The target is a probable deoxyuridine 5'-triphosphate nucleotidohydrolase.

Target sequence: MTALSKKEIKNLILEKELVADYIDLDTQLQPNGFDCTLRKVARISGTAKIDFDNSERVLPEVEEIEFENEWVFLEKGYYRVYLNEVVRIPEDMMALARPRSSLIRAGANVLTAVWDAGYIGRSEVGLVVYNENGIYLKRNARIVQLVFFRLDDRTEGYSGIYSGENL

Starting minibinder: RHEDREELIELYEEFQAQFQEAFEEFFENPDGGDEEALEKLYEEYEEAWEAFMQALEELRKKRQ

Predicted complex (target, then binder):
Amino acid sequence: MTALSKKEIKNLILEKELVADYIDLDTQLQPNGFDCTLRKVARISGTAKIDFDNSERVLPEVEEIEFENEWVFLEKGYYRVYLNEVVRIPEDMMALARPRSSLIRAGANVLTAVWDAGYIGRSEVGLVVYNENGIYLKRNARIVQLVFFRLDDRTEGYSGIYSGENL
Amino acid sequence: RHEDREELIELYEEFQAQFQEAFEEFFENPDGGDEEALEKLYEEYEEAWEAFMQALEELRKKRQ
């Protein structure tokens, strides 16, 4: 299991659309990852139910926070953020995320699940703002870096409720 | 078999938990806006990420 290099990520983007709907390939492509960009932000407004087998699962309602003059101001709290990029994870790969360094320095962090083999969609990540003064995020700001890993064993493709999400 | 996936996720979750604790402690401090202290928090994050990546490399060597 190895992390993909910049060259490997670029080749998979061009040949297999590993990442699509990016704004600028050269800026977003990093030595060992790909920077994804902010499409929209929401707060959670409804309750949720989480169970063992998803038979009683209820996902919460969200309320979008609109950009004003291309900026959104976020007070201390938890938010759901939506990315511009479509990600297509091959059957022999997976991905993880890390926050952009500027986001950490601004007093915020991202909370992510994993991107499983076979996942296709525009992703959502959690954003936690700890800065008591809040932060401003611009539309299309680079906020999270995906790091891709090639697995030695193939896994069954992703088929959960998030397959094709936000398409 | 999904051993690579499970090992990767376990290591990643350990990295996230360690950093999250440090991150929360830092910003619960009234001085949490100090530029020097923020740089130290970022350095702790980078050290944790590097440790995670090193643990993955060690797992890769075991599978050779």
């Amino acid at each position: 299991m190895t992390a993909l290099s910049k060259k490997e990520i670029k080749n998979l983007i061009l040949e297999k659309e590993l990442v699509a709907d990016y704004i600028d390939l050269d800026t977003q492509l990093q030595p060992n990852g790909f920077d994804c960009t902010l499409r929209k932000v929401a707060r959670i407004s409804g309750t949720a139910k989480i169970d063992f087998d998803n038979s009683e699962r209820v996902l919460p309602e969200v309320e979008e926070i609109e950009f004003e003059n291309e900026w959104v101001f976020l007070e201390k709290g938890y938010y759901r953020v939506y990315l511009n990029e479509v990600v297509r994870i091959p059957e022999d790969m997976m991905a993880l995320a890390r926050p952009r360094s500027s986001l950490i320095r601004a007093g915020a962090n991202v909370l992510t699940a994993v991107w499983d083999a076979g996942y296709i969609g525009r992703s959502e990540v959690g954003l936690v703002v700890y800065n008591e003064n809040g932060i401003y995020l611009k539309r299309n700001a680079r906020i999270v870096q995906l790091v891709f890993f090639r697995l030695d064993d193939r896994t069954e493709g992703y088929s959960g409720i998030y397959s094709g999400e936000n398409l | 078999r999904h051993e690579d996936r499970e090992e990767l996720i376990e290591l990643y979750e350990e990295f996230q938990a360690q950093f999250q604790e440090a991150f929360e402690e830092f910003f619960e401090n009234p001085d949490g806006g100090d530029e020097e202290a923020l740089e130290k928090l970022y350095e702790e994050y980078e050290e944790a990420w590097e440790a995670f990546m090193q643990a993955l490399e060690e797992l890769r060597k075991k599978r050779q």

Nothing here has been measured: every structure and every effect on binding is a model's prediction.

## Mutant 1: R5N, Q20L

Modeling suggests that R5N with Q20L loosens binding relative to the starting design, which remains the current lead. In the binder's first helix, Arg5 forms a salt bridge with target Asp116, and Gln20 hydrogen-bonds to target Asn109 and Tyr130. The replacements give up that charge and polarity, and no reliable pose emerges.

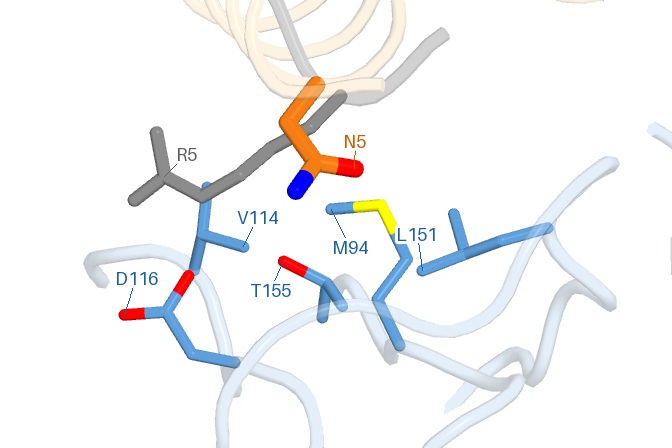
R5N near target Met94 and Asp116, with the old side chain gray, the new one orange and target residues blue. Dashes in these pictures mark polar contacts in a single prediction; the text follows the consensus of the predictions, so the two can differ.

## Mutant 2: Q16W, F27Y, L38W, Y45D

This variant is a weaker predicted binder than the current lead. Bulky tryptophans replace two marginal contacts, Phe27 gains a hydroxyl beside target Gly107, and Tyr45 loses the ring that lies against target Pro99 and Ile104. With the pose uncertain, no single cause stands out.

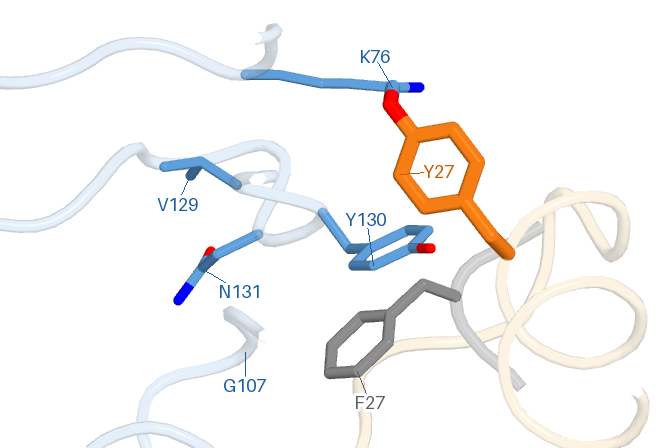
F27Y beside target Gly107 and Tyr130.

## Mutant 3: Q20F, F27N, W49E

These mutations probably make a worse binder, according to the model, which cannot place it convincingly. Gln20 loses its hydrogen-bonding amide, while polar groups replace Phe27, against target Tyr130, and Trp49, against target Arg98 and Val147. Losing that aromatic surface may be costly.

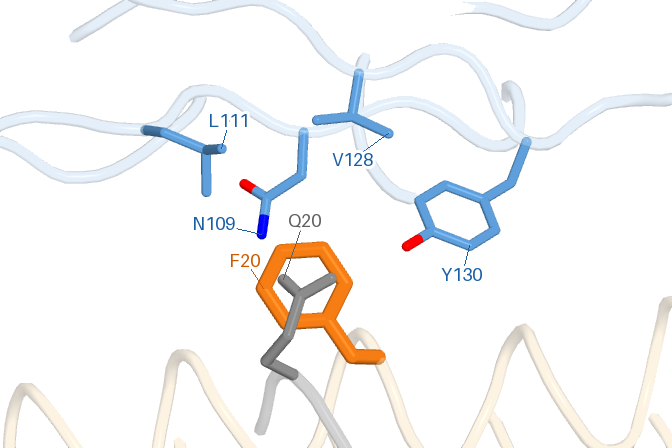
Q20F near target Asn109 and Tyr130.

## Mutant 4: Q16E, Q20N, E24A

The modeled complex suggests that this trio leaves binding about the same, so the lead stays. Glu16 only grazes target Thr112, as glutamine did, and Asn20 still reaches target Asn109. The hydrogen bonds from binder positions 20 and 24 to target Tyr130 disappear, so they seem dispensable.

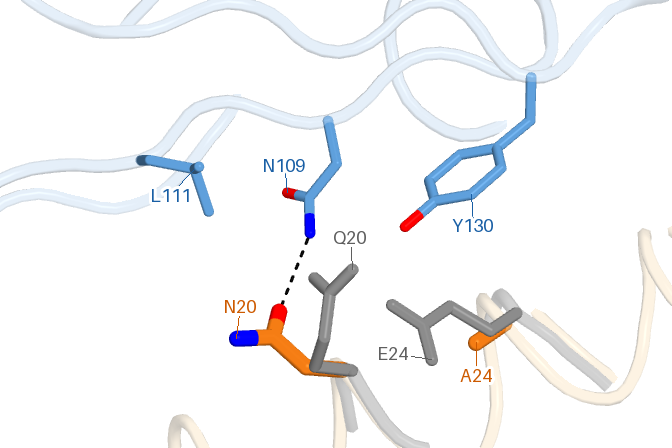
Q20N and E24A near target Asn109 and Tyr130.

## Mutant 5: F23Y, Y42K, E46K

With these mutations, predicted binding is weaker and the pose unresolved. Phe23 gains a hydroxyl where it meets target Gly107 through Asn109. In the binder's second helix, lysines replace Tyr42, beside target Arg105, and Glu46, the salt-bridge partner of target Arg98. Charge repulsion is a plausible contributor.

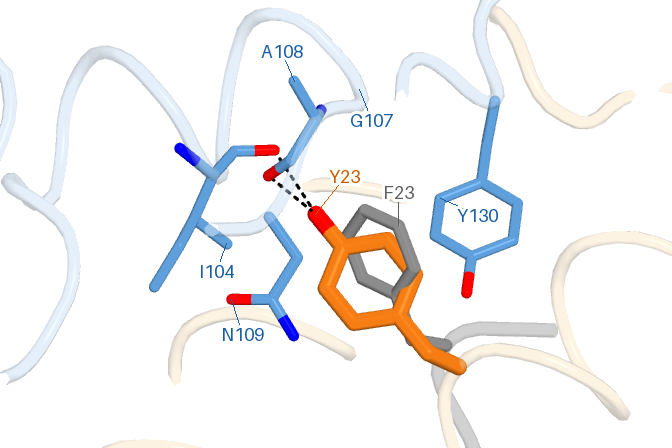
F23Y among target Ile104, Gly107, Ala108, Asn109 and Tyr130.

## Mutant 6: R60F

R60F is predicted to be roughly neutral and is not kept. Near the binder's C-terminus, phenylalanine rests on target Met1, which arginine only brushed, while binder Arg5 loses contact with target Met94.

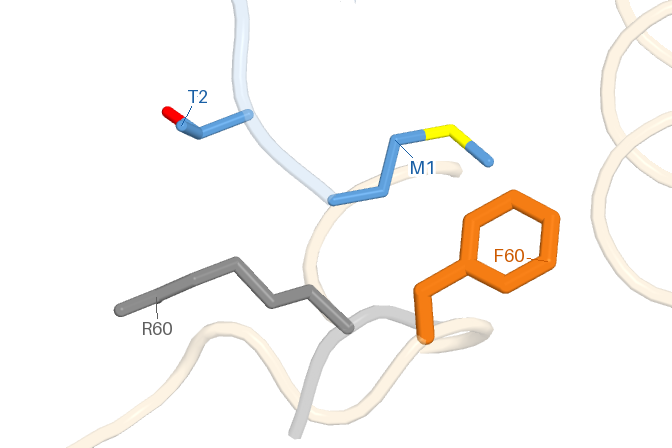
R60F near target Met1 and Thr2.

## Mutant 7: L8I, E57D, R60F, Q64N

Modeling suggests that this set tightens binding, and it becomes the current lead. The contacts do not explain why. Leu8 touched target Met1, Met94, Leu96 and Phe149, whereas Ile8 keeps only Met94. Asp57 skims target Thr2, and neither Phe60 nor Asn64 makes a lasting contact.

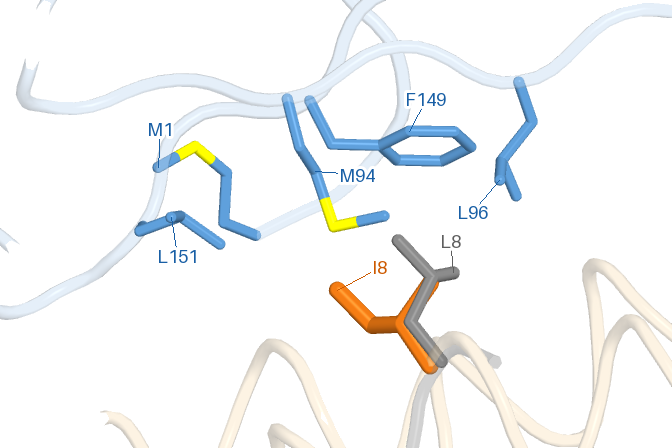
L8I near target Met1, Met94, Leu96 and Phe149.

## Mutant 8: D4L, F19L

This variant is a much stronger predicted binder and takes the lead. Asp4 hydrogen-bonded to the backbone of target Asp152 but sat close to its negative charge. Leu4 instead packs against target Leu151, plausibly relieving repulsion. Leu19 keeps phenylalanine's contacts with target Ile104 and Asn109 and adds Pro99.

Elsewhere, binder Tyr45 gains a hydrogen bond to the Pro99 backbone, while Gln20 and Glu24 lose theirs to the target. Either mutation could drive the gain.

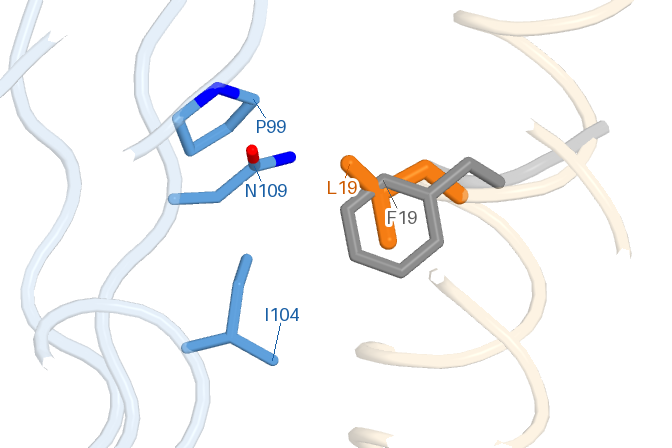
F19L near target Pro99, Ile104 and Asn109.

## Mutant 9: I9V, Y42L, Y45E

The model rates this combination about even, so the lead is unchanged. Val9 still meets target Val114, and Leu42 keeps target Ser101 and Arg105 while adding Ile104. Glu45 loses tyrosine's contacts with target Pro99 but forms a salt bridge with Arg98, which may compensate.

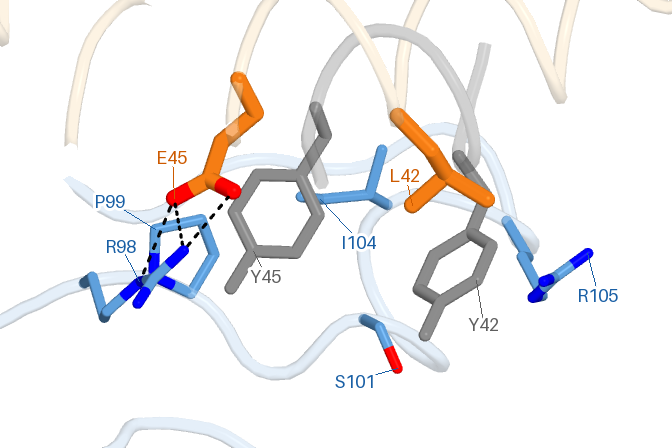
Y45E and Y42L near target Arg98, Pro99, Ile104 and Arg105.

## Mutant 10: F52I

The modeled complex suggests that F52I makes little difference to binding, and it is set aside. The smaller side chain no longer reaches target Leu96, but binder Ile8 now does, perhaps filling in.

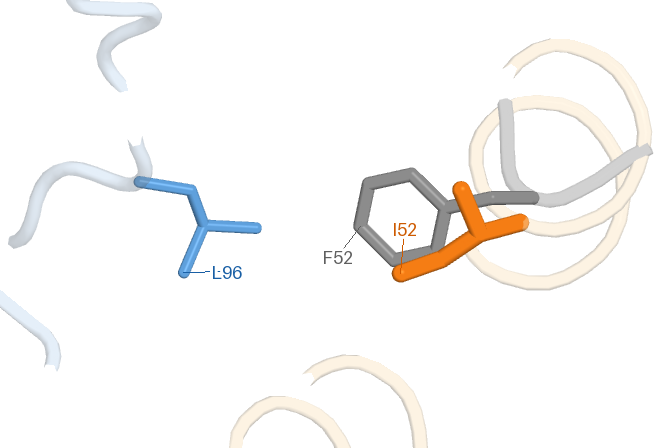
F52I near target Leu96.

## Mutant 11: Q16E, L38V, Y45R, W49Q

This variant is a far weaker predicted binder, with no dependable pose. Arg45 would bring positive charge close to target Arg98, and Gln49 gives up the ring that covers Arg98 and Val147. Glu16 cannot donate glutamine's hydrogen bond to the target Thr112 backbone, and Val38 shortens a marginal contact. Their separate costs are unknown.

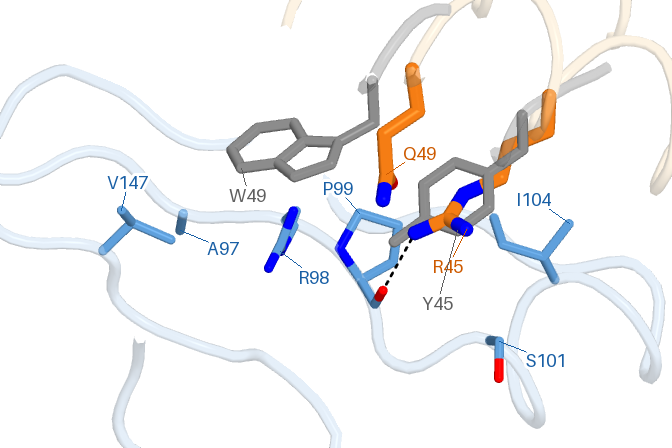
Y45R and W49Q near target Arg98, Pro99 and Val147.

## Mutant 12: D57N, R63K

These swaps are probably neutral by the model's estimate and are dropped. Asn57 hydrogen-bonds to target Thr2 just as aspartate did, so the charge seems unnecessary. Lys63 only brushes target Arg154.

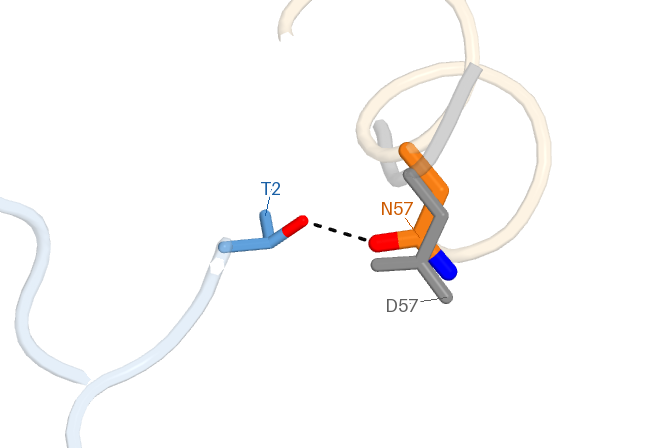
D57N beside target Thr2.

## Mutant 13: Y42N

Modeling suggests that Y42N tightens binding, making it the new lead. Tyrosine touched Ser101 and Arg105 on a target helix. Asparagine keeps only Arg105, and binder Tyr45 takes over Ser101. The smaller residue may let its neighbor settle in, though size alone cannot be the rule: leucine and lysine brought no predicted gain in their combinations.

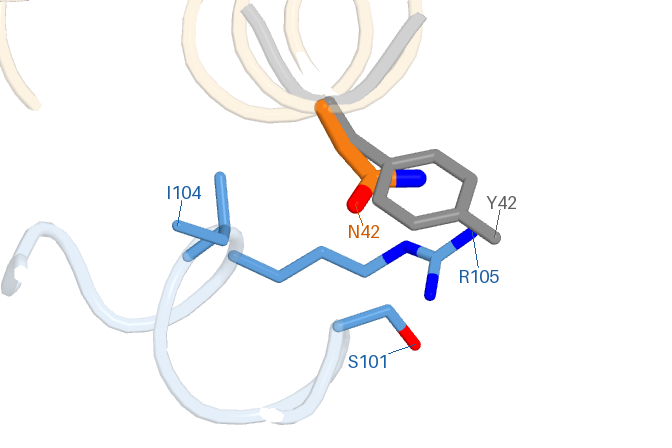
Y42N near target Ser101, Ile104 and Arg105.

## Mutant 14: F23Y

On its own, F23Y gives a weaker predicted binder than the current lead. The new hydroxyl comes with a hydrogen bond to the backbone of target Ala108, but the ring loses Ile104 and Gly107. Binder Gln16 also loses its bond to target Thr112. The site appears to prefer a plain nonpolar ring, consistent with mutant 5.

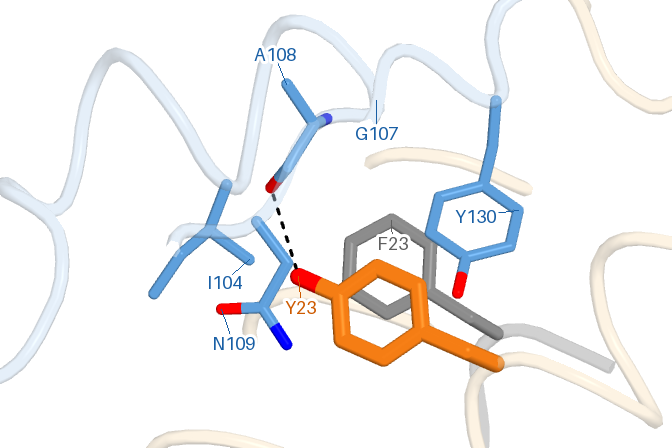
F23Y among target Ile104, Gly107, Ala108, Asn109 and Tyr130.

## Mutant 15: R1S, P30E, D31P

The model marks this set as a probable improvement, and it becomes the current lead. In the loop between the binder's helices, Asp31 had no stable contact. Pro31 rests against target Glu132 and makes a backbone hydrogen bond with it. Removing a nearby negative charge may also help. Ser1 and Glu30 contribute little direct contact, though no mutation is tested alone.

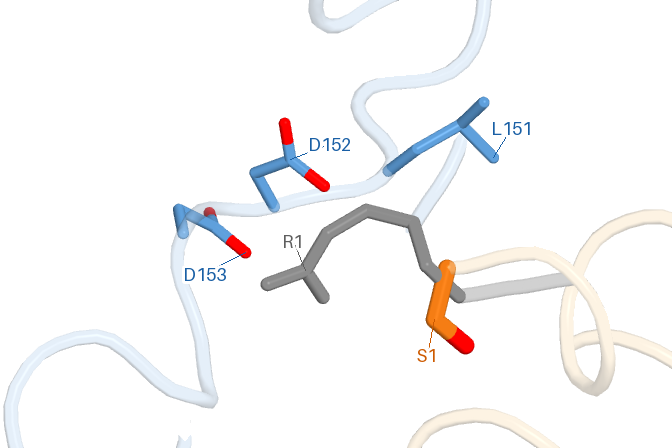
R1S near target Leu151, Asp152 and Asp153.

## Mutant 16: L4W, P31H, E46D, N64M

The modeled complex suggests that these mutations loosen binding sharply. Trp4 still touches target Leu151, and Asp46 retains the salt bridge to target Arg98. However, His31 loses target Glu132 and Met64 loses target Arg154, while binder Leu19, Phe23 and Phe27 each shed contact. The damage seems spread across the interface.

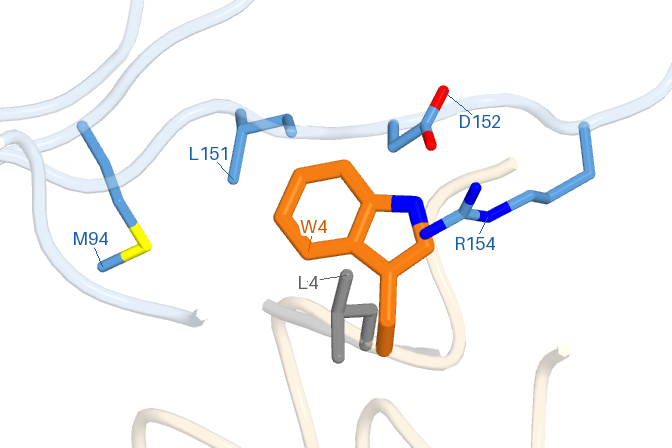
L4W near target Met94, Leu151 and Asp152.

## Mutant 17: L56A

L56A is predicted to bind about as well as the current lead and is not adopted. Alanine only skims target Phe149, which leucine packed against. Binder Met53 sits by the same ring, which may make the loss tolerable.

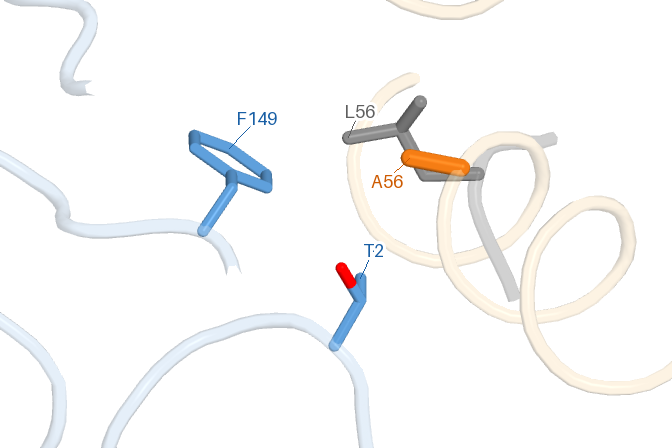
L56A near target Thr2 and Phe149.

## Mutant 18: L41A, Y45L, L56Q

This combination is probably a much worse binder, the model indicates. Ala41 largely lets go of target Ile104. Leu45 keeps target Pro99 and Ile104 but cannot make tyrosine's hydrogen bonds to Arg98 and the Pro99 backbone. Gln56 still meets target Phe149. The losses at binder positions 41 and 45 are the likelier causes.

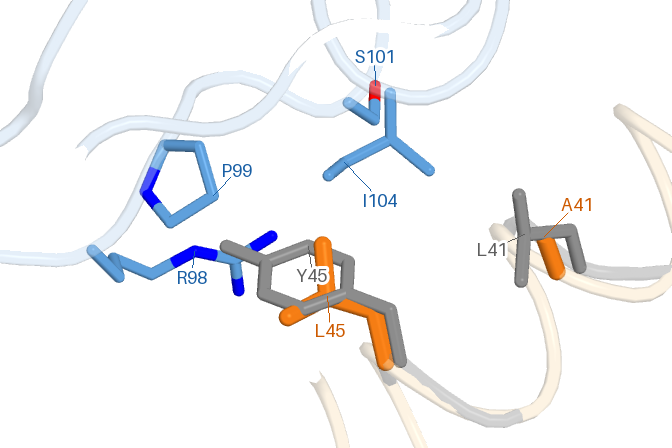
Y45L and L41A near target Arg98, Pro99, Ser101 and Ile104.

## The final design

Mutant 15 is the best overall, predicted to bind far better than the start, with a confidently modeled interface. It carries R1S, D4L, L8I, F19L, P30E, D31P, Y42N, E57D, R60F and Q64N.

Final sequence: SHELREEIIELYEEFQAQLQEAFEEFFENEPGGDEEALEKLNEEYEEAWEAFMQALDELFKKRN

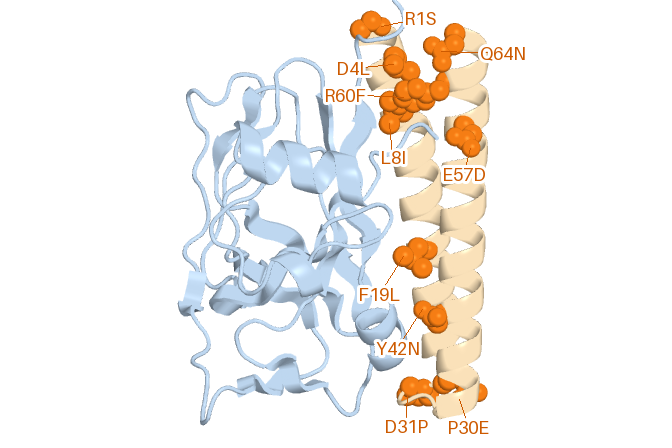
The final complex, with the target pale blue, the binder pale orange and mutated side chains as orange spheres.

## What this target wants

The predictions favor nonpolar packing along both binder helices: Phe23 and Phe27 against the target's Gly107 and Tyr130 region, Leu41 on target Ile104, and Trp49 over target Arg98 and Val147. Binder Tyr12, never varied, also bridges target Leu96, Ala97 and Thr112.

Position 45 seems to need a partner for target Arg98, either tyrosine or a glutamate long enough to reach. Binder Glu39 and Glu46 pair with the target's Arg105 and Arg98, and binder Arg5 with its Asp116. The model also favors a compact Asn42 and, within combinations, leucines at 4 and 19 and proline at 31. Positions 52, 56 and 60 appear more forgiving.

The predictions argue against a hydroxyl on Phe23 and, less directly, against positive charge facing the target's arginines, negative charge beside its Asp152, or stripping several packing side chains at once.